The surface of the bacterial PhnA protein covered by this antibody Fv has a mixed character. A loop bearing lysines and prolines lies beside a hydrophobic, methionine-rich strand, and an acidic patch interspersed with arginines completes the site.

Target sequence: MVVKDSNGNQLNDGDSVSVIKDLSPKGAPTIKRGTKVKIRLTDNEEEVEGKVNGSMMVLRVEFLKKL

Starting Fv: VH: QVQLQESGPGLVKPSETLSLTCTVSGGSISARYVYWGWIRQPPGKGLEWIGSIYHKGKTSYNPSLKSRVTISVDTSKNQFSLKMNSMTAADTAVYYCAREGDDDEDYSSAFRLFYFDYWGQGTLVTVSS VL: QSALTQPPSVSGAPGQRVAISCTGSSANIGIGSYVHWYQQLPRTAPKLLIYGLNNRPSGVPDRFSGSQSGTSASLVITGLQPEDEADYFCQSRDFRERAIVFGTGTKVTVL

This is the structural model for those sequences.
């Protein structure tokens, strides 16, 4: 399984990513563009997980850019 | 509006396998970033998550049940299913299927928050000889 | 098996405020996912009541509110009504086990 960021770059455990636009998820505070997240992979190639705003959250890779 | 309906036998003999199906209507099981879960509740007791599945087949399971649980999806029938082996009286419960997440396009957003917004009515499964 | 701890029961008179605690660990409330709440009326399926920090699905009155701090969360019901008599469950995700965890449940009785 290969997980790719919004630009097609491969993501791996421990990588750092940034959020590519302001995101306003239901039930959670807005995450500003440029927010940095250290990630780990899940078993779904469309997602990664990392700590955002003090909580571990699962993020959709289409909104992420590898740093 | 999404609706979920559990189906399967209400009675299972000890040591046998439970097989349940959840039929999804009013929406697609293939909705992007929505997960499909099984939760159970013994009579008079609390809720226990069994596991969840993504429409592409990726699963997660309650670690305490993982060794005897299989969840599968059939996108052509808009259904997902639960198999639980080696049933005992302790497994007597109401079994619910539920949708995790929200398929609202621009507002379902970047995050998986792990809440269940639609539930089936539940089906009682009794394990008895 | 981990569960979030809730008091078994709370009660209040109509119009009063009640609060339901939900206590977990750093893995499931502290830096785990946000805490969600469900209302379960007798012999019915659970119904999503609060999700995320403090969002109410359509149709849930604003007298229901949620909060969380540290390894605990709280559901507050103000202006308690007879129809609020139900079981209430908190729920989060444990990031270490990658598992969804429900609370032990609280029966709310309206006096």
């Amino acid at each position: 399984m290969v997980v790719k960021d919004s630009n097609g770059n491969q993501l791996n455990d421990g990588d750092s990513v940034s959020v590519i636009k302001d995101l306003s998820p239901k039930g959670a505070p807005t995450i500003k563009r440029g927010t940095k997240v250290k990630i780990r992979l899940t078993d779904n190639e469309e997602e990664v997980e990392g700590k955002v705003n003090g909580s571990m959250m699962v993020l959709r890779v289409e909104f992420l850019k590898k740093l | 509006q999404v609706q979920l309906q559990e189906s399967g036998p209400g009675l299972v003999k000890p040591s046998e396998t439970l097989s349940l199906t959840c039929t999804v209507s009013g929406g697609s099981i293939s909705a992007r970033y929505v997960y499909w879960g099984w939760i159970r509740q013994p009579p008079g007791k609390g809720l226990e998550w069994i596991g969840s599945i993504y429409h592409k087949g990726k699963t997660s399971y309650n670690p305490s049940l993982k060794s005897r649980v299989t969840i599968s999806v059939d996108t052509s029938k808009n259904q997902f299913s639960l198999k639980m082996n080696s049933m005992t009286a302790a497994d007597t419960a109401v079994y619910y299927c539920a949708r995790e997440g929200d398929d609202d396009e621009d507002y379902s957003s970047a995050f998986r928050l792990f809440y269940f917004d639609y539930w089936g009515q539940g089906t009682l499964v009794t394990v008895s000889s | 098996q981990s569960a979030l701890t809730q008091p078994p029961s709370v009660s209040g008179a109509p119009g009063q405020r009640v609060a339901i605690s939900c206590t977990g660990s750093s893995a499931n409330i502290g830096i785990g996912s946000y805490v969600h709440w469900y209302q379960q009326l007798p012999r019915t399926a659970p119904k999503l009541l609060i999700y995320g920090l403090n969002n109410r699905p359509s149709g849930v009155p604003d007298r229901f509110s949620g909060s969380q701090s540290g390894t605990s969360a709280s559901l507050v019901i103000t202006g308690l009504q007879p129809e609020d008599e139900a079981d209430y469950f908190c729920q989060s995700r444990d990031f270490r086990e990658r598992a969804i965890v429900f609370g032990t449940g609280t029966k709310v009785t309206v006096l």

Numbering is sequential along each chain. Binder residues are marked VH or VL, and unmarked residues belong to the target. All structures and binding outcomes described here are computed predictions, not measurements.

In the starting complex, CDR-H3 lies across the loop around Lys26 and pairs with the strand backbone at Val58 and Arg60. CDR-H1 and CDR-H2 face Glu46, Glu47 and Glu62, while VL meets Gly27, Glu49 and Met56. Each mutant is compared with the parent, the best design up to that point.

Checked in silico, VH D102E/L113F with VL I31R looks like a downgrade. VH Glu102 keeps the salt bridge to Lys26, and VH Phe113 trades the leucine's contact with Gly27 for Pro25, Lys26, Ala28 and Met57, but VL Tyr51 and VL Asn55 come away from Gly27. VL Arg31 retains the backbone hydrogen bond to Met56 while placing a positive charge near Lys51. Crowding by the ring or charge repulsion may be responsible, and the parent stays.

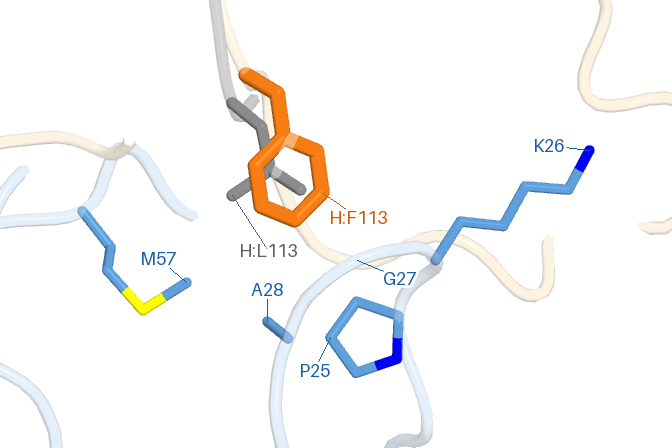
VH L113F, with the old side chain in gray, the new one in orange, and target residues Pro25, Lys26, Gly27, Ala28 and Met57 in blue. Throughout, dashed lines are the polar contacts of just the one model drawn; the description keeps to bonds found in a majority of the models.

Given VH R32H/Y35R/L113I, binding is expected to be greatly diminished. VH His32 exchanges a salt bridge with Glu62 for a hydrogen bond to Arg60, and VH Arg35 offers nothing steady in place of the tyrosine's hydrogen bonds to Asn44 and Glu47. VH Tyr33 and VH Tyr54 also lose their bonds to Glu62 and Glu46, respectively. Since VH Ile113 still touches Gly27, the broken polar network is the likelier cause. The mutant is dropped.

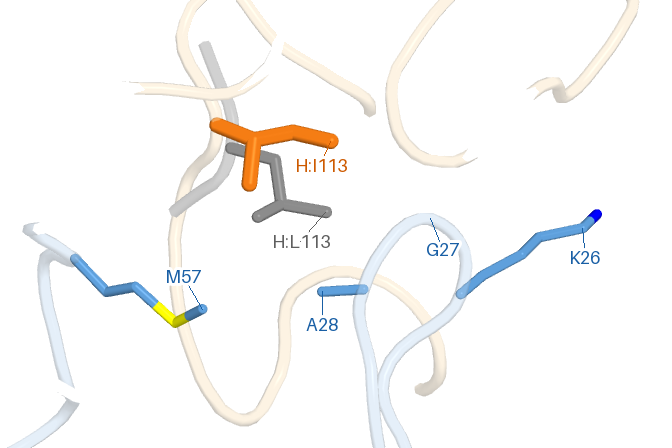
VH L113I beside target residues Lys26, Gly27, Ala28 and Met57.

The VH Y107E/F111V mutant is predicted to bind more strongly. Where VH Tyr107 only grazes Ser24 and Lys26, the glutamate lies against Leu23 and Phe63 and forms a salt bridge with Lys21. VH Val111 keeps Pro25 and Met57 but gives up Ile31 and Leu59, and VH Ser108 gains a backbone hydrogen bond with Lys26. Shedding the bulky rings may let CDR-H3 settle against the target loop, although neither substitution is tested alone. This mutant becomes the parent.

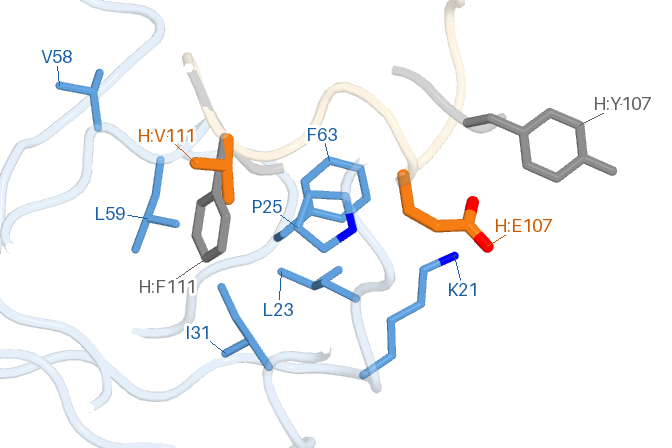
VH Y107E/F111V among target residues Lys21, Leu23, Pro25, Ile31, Leu59 and Phe63.

With VH T59R/V111I/R112I introduced, the predicted affinity falls. VH position 59 remains on the fringe of Asp43, VH Ile111 adds contact with Leu59, and VH Lys58 reaches Asn44. VH Ile112 preserves both backbone pairing and packing with Val58, but cannot replace the arginine's salt bridge to Glu47. That loss plausibly outweighs the added packing, and the parent is kept.

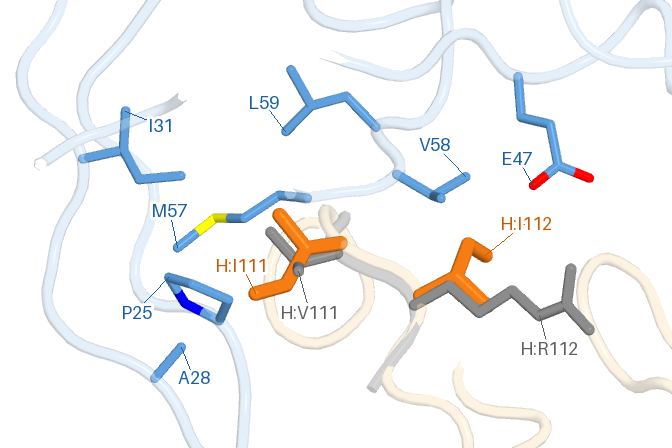
VH V111I/R112I with target residues Pro25, Glu47, Met57, Val58 and Leu59.

The change to VH V111S/L113I with VL G52A loosens the binder's computed hold. VH Ser111 keeps Pro25 but loses Met57, and VH Ile113 withdraws from Gly27 and Ala28. VL Ala52 makes fuller contact with Gly27 than the glycine does, while VL Tyr34 slips off Pro29. Thinner nonpolar cover over the loop and strand is a reasonable explanation. None of these substitutions is retained.

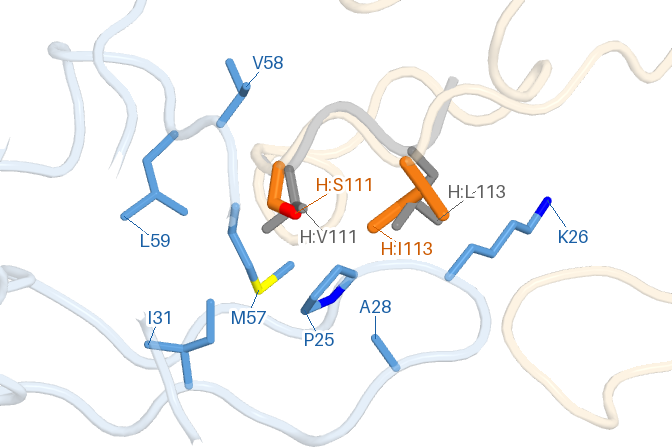
VH V111S/L113I with target residues Pro25, Lys26, Ala28 and Met57.

In silico, VL G30R/L53F/F95Y looks like a wash. VL Arg30 loses the glycine's backbone hydrogen bond to Ser55, and VL Phe53 keeps the backbone bond with Gly27 but leaves Pro29. VL Tyr95 behaves like the phenylalanine, resting on Met56 and bonding to Arg40 through its backbone. The lost contacts appear to be minor, and the parent stands.

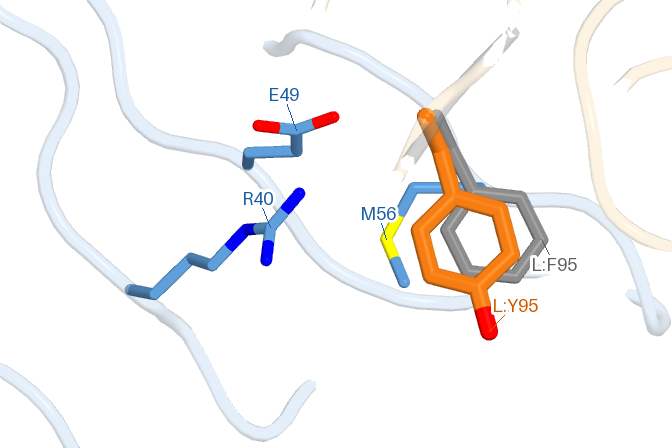
VL F95Y beside target residues Arg40, Glu49 and Met56.

Given VH E107T/V111I with VL L53N, binding is expected to be about the same. VH Thr107 stays on Leu23 and Phe63, replacing the Lys21 salt bridge with a hydrogen bond to the Ser24 backbone, and VH Ile111 again reaches Leu59. VL Asn53 lets go of Gly27 and Pro29, and VH Asp104 loses its salt bridge to Lys26. Gains and losses may cancel, leaving the parent in place.

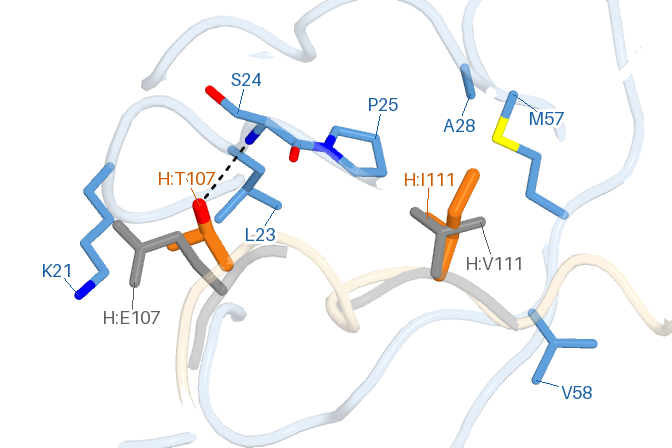
VH E107T/V111I among target residues Lys21, Leu23, Ser24, Pro25 and Met57.

The mutant combining VH D102Q with VL Y51Q/G52K is predicted to bind less strongly. Neutral VH Gln102 forfeits the salt bridge to Lys26, and VL Gln51 lacks the tyrosine's packing against Lys26 and Gly27. VL Lys52 gains contact with Gly27 and Ala28, but Lys26 also loses its bonds to VH Asp104 and VH Ser108. This broad release of Lys26 may explain the decline, and the mutant is set aside.

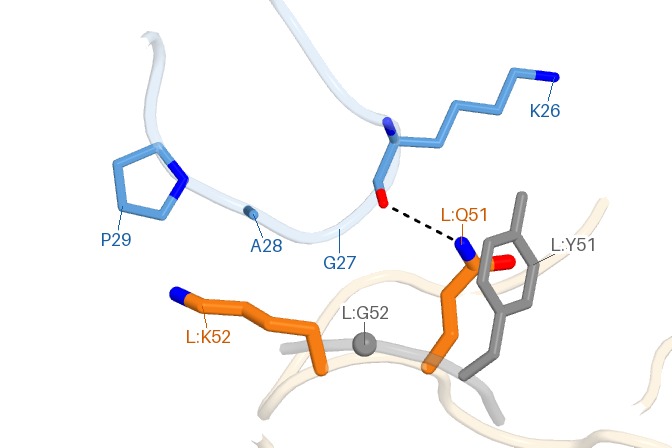
VL Y51Q/G52K beside target residues Lys26, Gly27, Ala28 and Pro29.

With VH K58I and VL I31V/Y34F introduced, the computed affinity rises. VH Ile58 covers Asn44 as well as Asp43, and VL Val31 adds packing against Met56 to the existing backbone bond. VL Phe34 keeps the tyrosine's contacts with Ala28, Pro29 and Met57, while VL Phe95 newly meets Glu49 and Met57. The set seems to fit more closely around the methionines, and it is carried forward whole as the new parent.

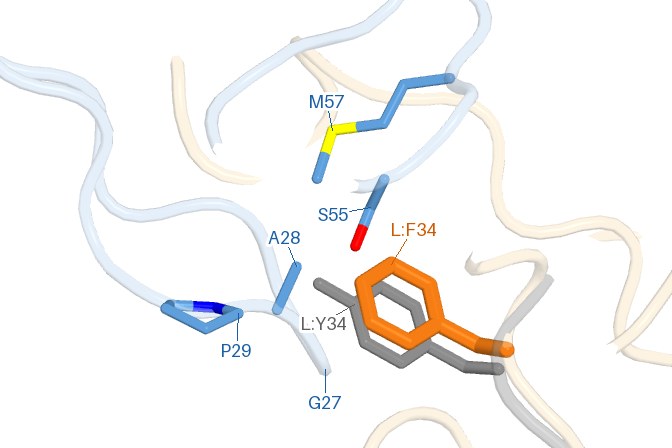
VL Y34F with target residues Gly27, Ala28, Pro29, Ser55 and Met57.

Changing to VH S109N/A110M with VL N55E leaves the modelled hold neither tighter nor looser. VH position 109 only brushes Arg60 with either side chain. VH Met110 spreads onto Ser24 and Pro25 but loses the alanine's backbone bond with Arg60. VL Glu55 adds contact with Lys26 as VH Asp102 loses its salt bridge there. New packing apparently offsets the lost polar bonds, and the parent is unchanged.

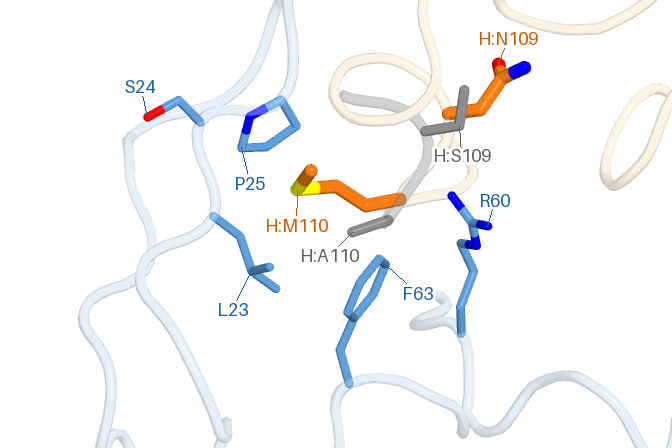
VH S109N/A110M among target residues Leu23, Ser24, Pro25, Arg60 and Phe63.

Checked by computation, VH I58T/E107D with VL L53N comes out about even with the parent. VH Thr58 retains Asp43 and Asn44 and adds a hydrogen bond to the Asp43 backbone. The shorter VH Asp107 bonds to the Ser24 backbone instead of pairing with Lys21, and lies against Leu23 and Phe63. VL Asn53 again disengages. The Lys21 salt bridge thus seems replaceable, though the parent is kept.

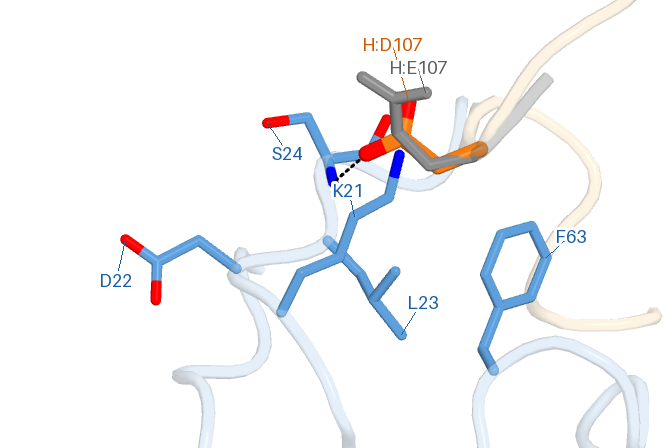
VH E107D beside target residues Lys21, Leu23, Ser24 and Phe63.

Given VH S30T/S108R, the expected binding is essentially unaltered. VH position 30 makes no lasting contact before or after. VH Arg108 keeps the serine's backbone hydrogen bond with Lys26, an interaction that needs no particular side chain, and its added packing there brings no evident benefit. The parent remains.

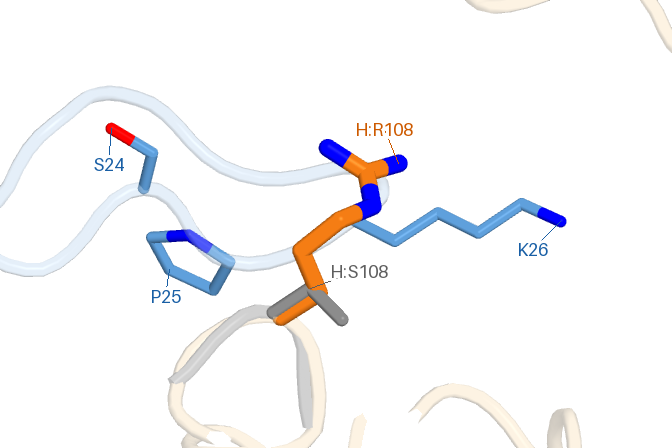
VH S108R beside target residues Ser24, Pro25 and Lys26.

The mutant joining VH S108R/Y115K to VL N55T is predicted to bind more strongly. VH Arg108 maintains the backbone bond with Lys26, VH Lys115 loses the tyrosine's faint touch on that residue, and VL Thr55 recedes from Gly27. VH Asp102 also parts from Lys26, and VH Leu113 from Gly27. These contacts do not explain the gain, and the preceding mutant suggests that VH S108R is insufficient by itself. All three substitutions pass into the new parent.

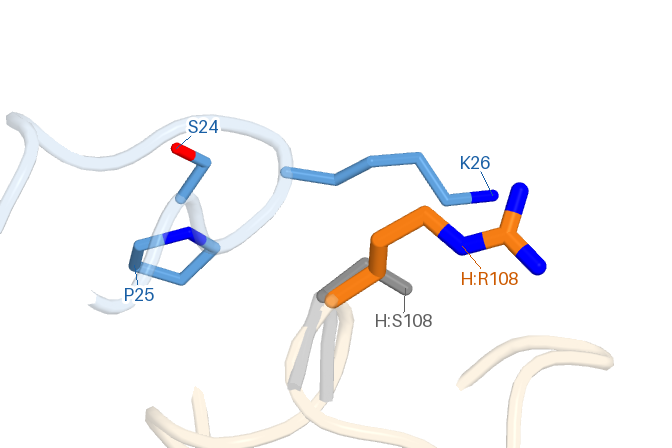
VH S108R with target residues Ser24, Pro25 and Lys26.

With VH I58K and VL V31G/F34Y introduced, the predicted affinity drops. VH Lys58 loses Asn44, VL Tyr34 loses Pro29, and VL Gly31 keeps the backbone bond to Met56 but has no side chain to lay against it. VL Phe95 comes away from Glu49, Met57 and Val58. This near reversal of an earlier gain supports the value of the packing without singling out a position. The parent is retained.

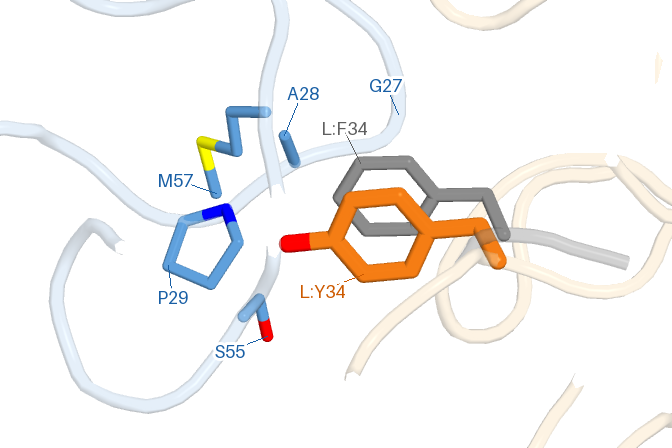
VL F34Y with target residues Gly27, Ala28, Pro29, Ser55 and Met57.

The change to VH D106E with VL G32S/Y51W makes the computed hold looser. VH Glu106 loses the aspartate's backbone hydrogen bond to Arg60, and VL Ser32, like the glycine, hardly meets the target. VL Trp51 touches Lys26 in addition to Gly27, while the salt bridge from VH Asp104 to Lys26 disappears. Disturbance of the acidic stretch of CDR-H3 may be the cost, and the parent stays.

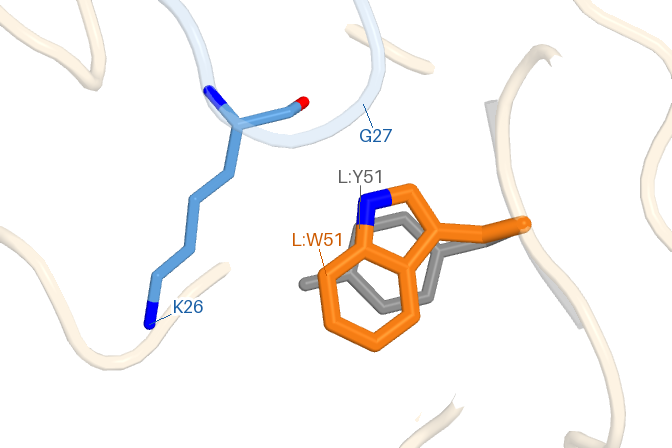
VL Y51W beside target residues Lys26 and Gly27.

The best design overall carries VH K58I/Y107E/S108R/F111V/Y115K and VL I31V/Y34F/N55T. It is predicted to bind far better than the starting Fv, and its interface is modelled with confidence.

Final Fv: VH: QVQLQESGPGLVKPSETLSLTCTVSGGSISARYVYWGWIRQPPGKGLEWIGSIYHKGITSYNPSLKSRVTISVDTSKNQFSLKMNSMTAADTAVYYCAREGDDDEDERSAVRLFKFDYWGQGTLVTVSS VL: QSALTQPPSVSGAPGQRVAISCTGSSANIGVGSFVHWYQQLPRTAPKLLIYGLNTRPSGVPDRFSGSQSGTSASLVITGLQPEDEADYFCQSRDFRERAIVFGTGTKVTVL

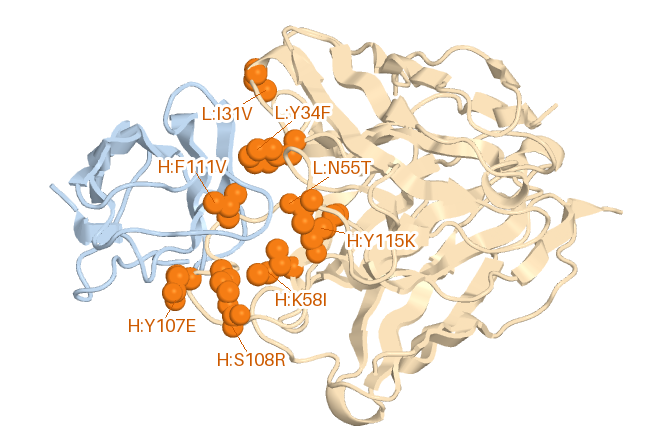
The whole final complex, with the target in pale blue, the binder in pale orange, and side chains that differ from the start as orange spheres.

The predictions favor a binder that pairs with this target's backbone and matches each patch with suitable side chains. VH Ala110, VH Arg112 and VL Val31 bond to the strand backbone, and VH Arg108 to that of the loop. The acidic patch calls for hydrogen-bonding tyrosines at VH 33, 35 and 54, and for positive charges at VH 32, 56 and 112 and VL 93 and 98. The surface around Pro25, Pro29, Met56 and Met57 suits compact hydrophobic residues at VH 111 and VL 31, with aromatic rings at VL 34 and 95. Glutamate, aspartate or threonine serves at VH 107, and isoleucine or threonine at VH 58. Near Lys26 and Gly27, the favored arrangement keeps an acidic partner such as VH Asp104, tyrosine at VL 51 and glycine at VL 52.

Because the substitutions come in groups, what to avoid is inferred from combinations. The predictions disfavor dismantling the tyrosine hydrogen bonds, removing the charge at VH 112, and stripping Lys26 of several partners at once. Serine at VH 111, phenylalanine or isoleucine at VH 113, and arginine or glycine at VL 31 appear only in poorer mutants. Extra bulk is no reliable gain on this surface, where the predictions lean toward side chains that fit closely and leave their neighbors' bonds intact.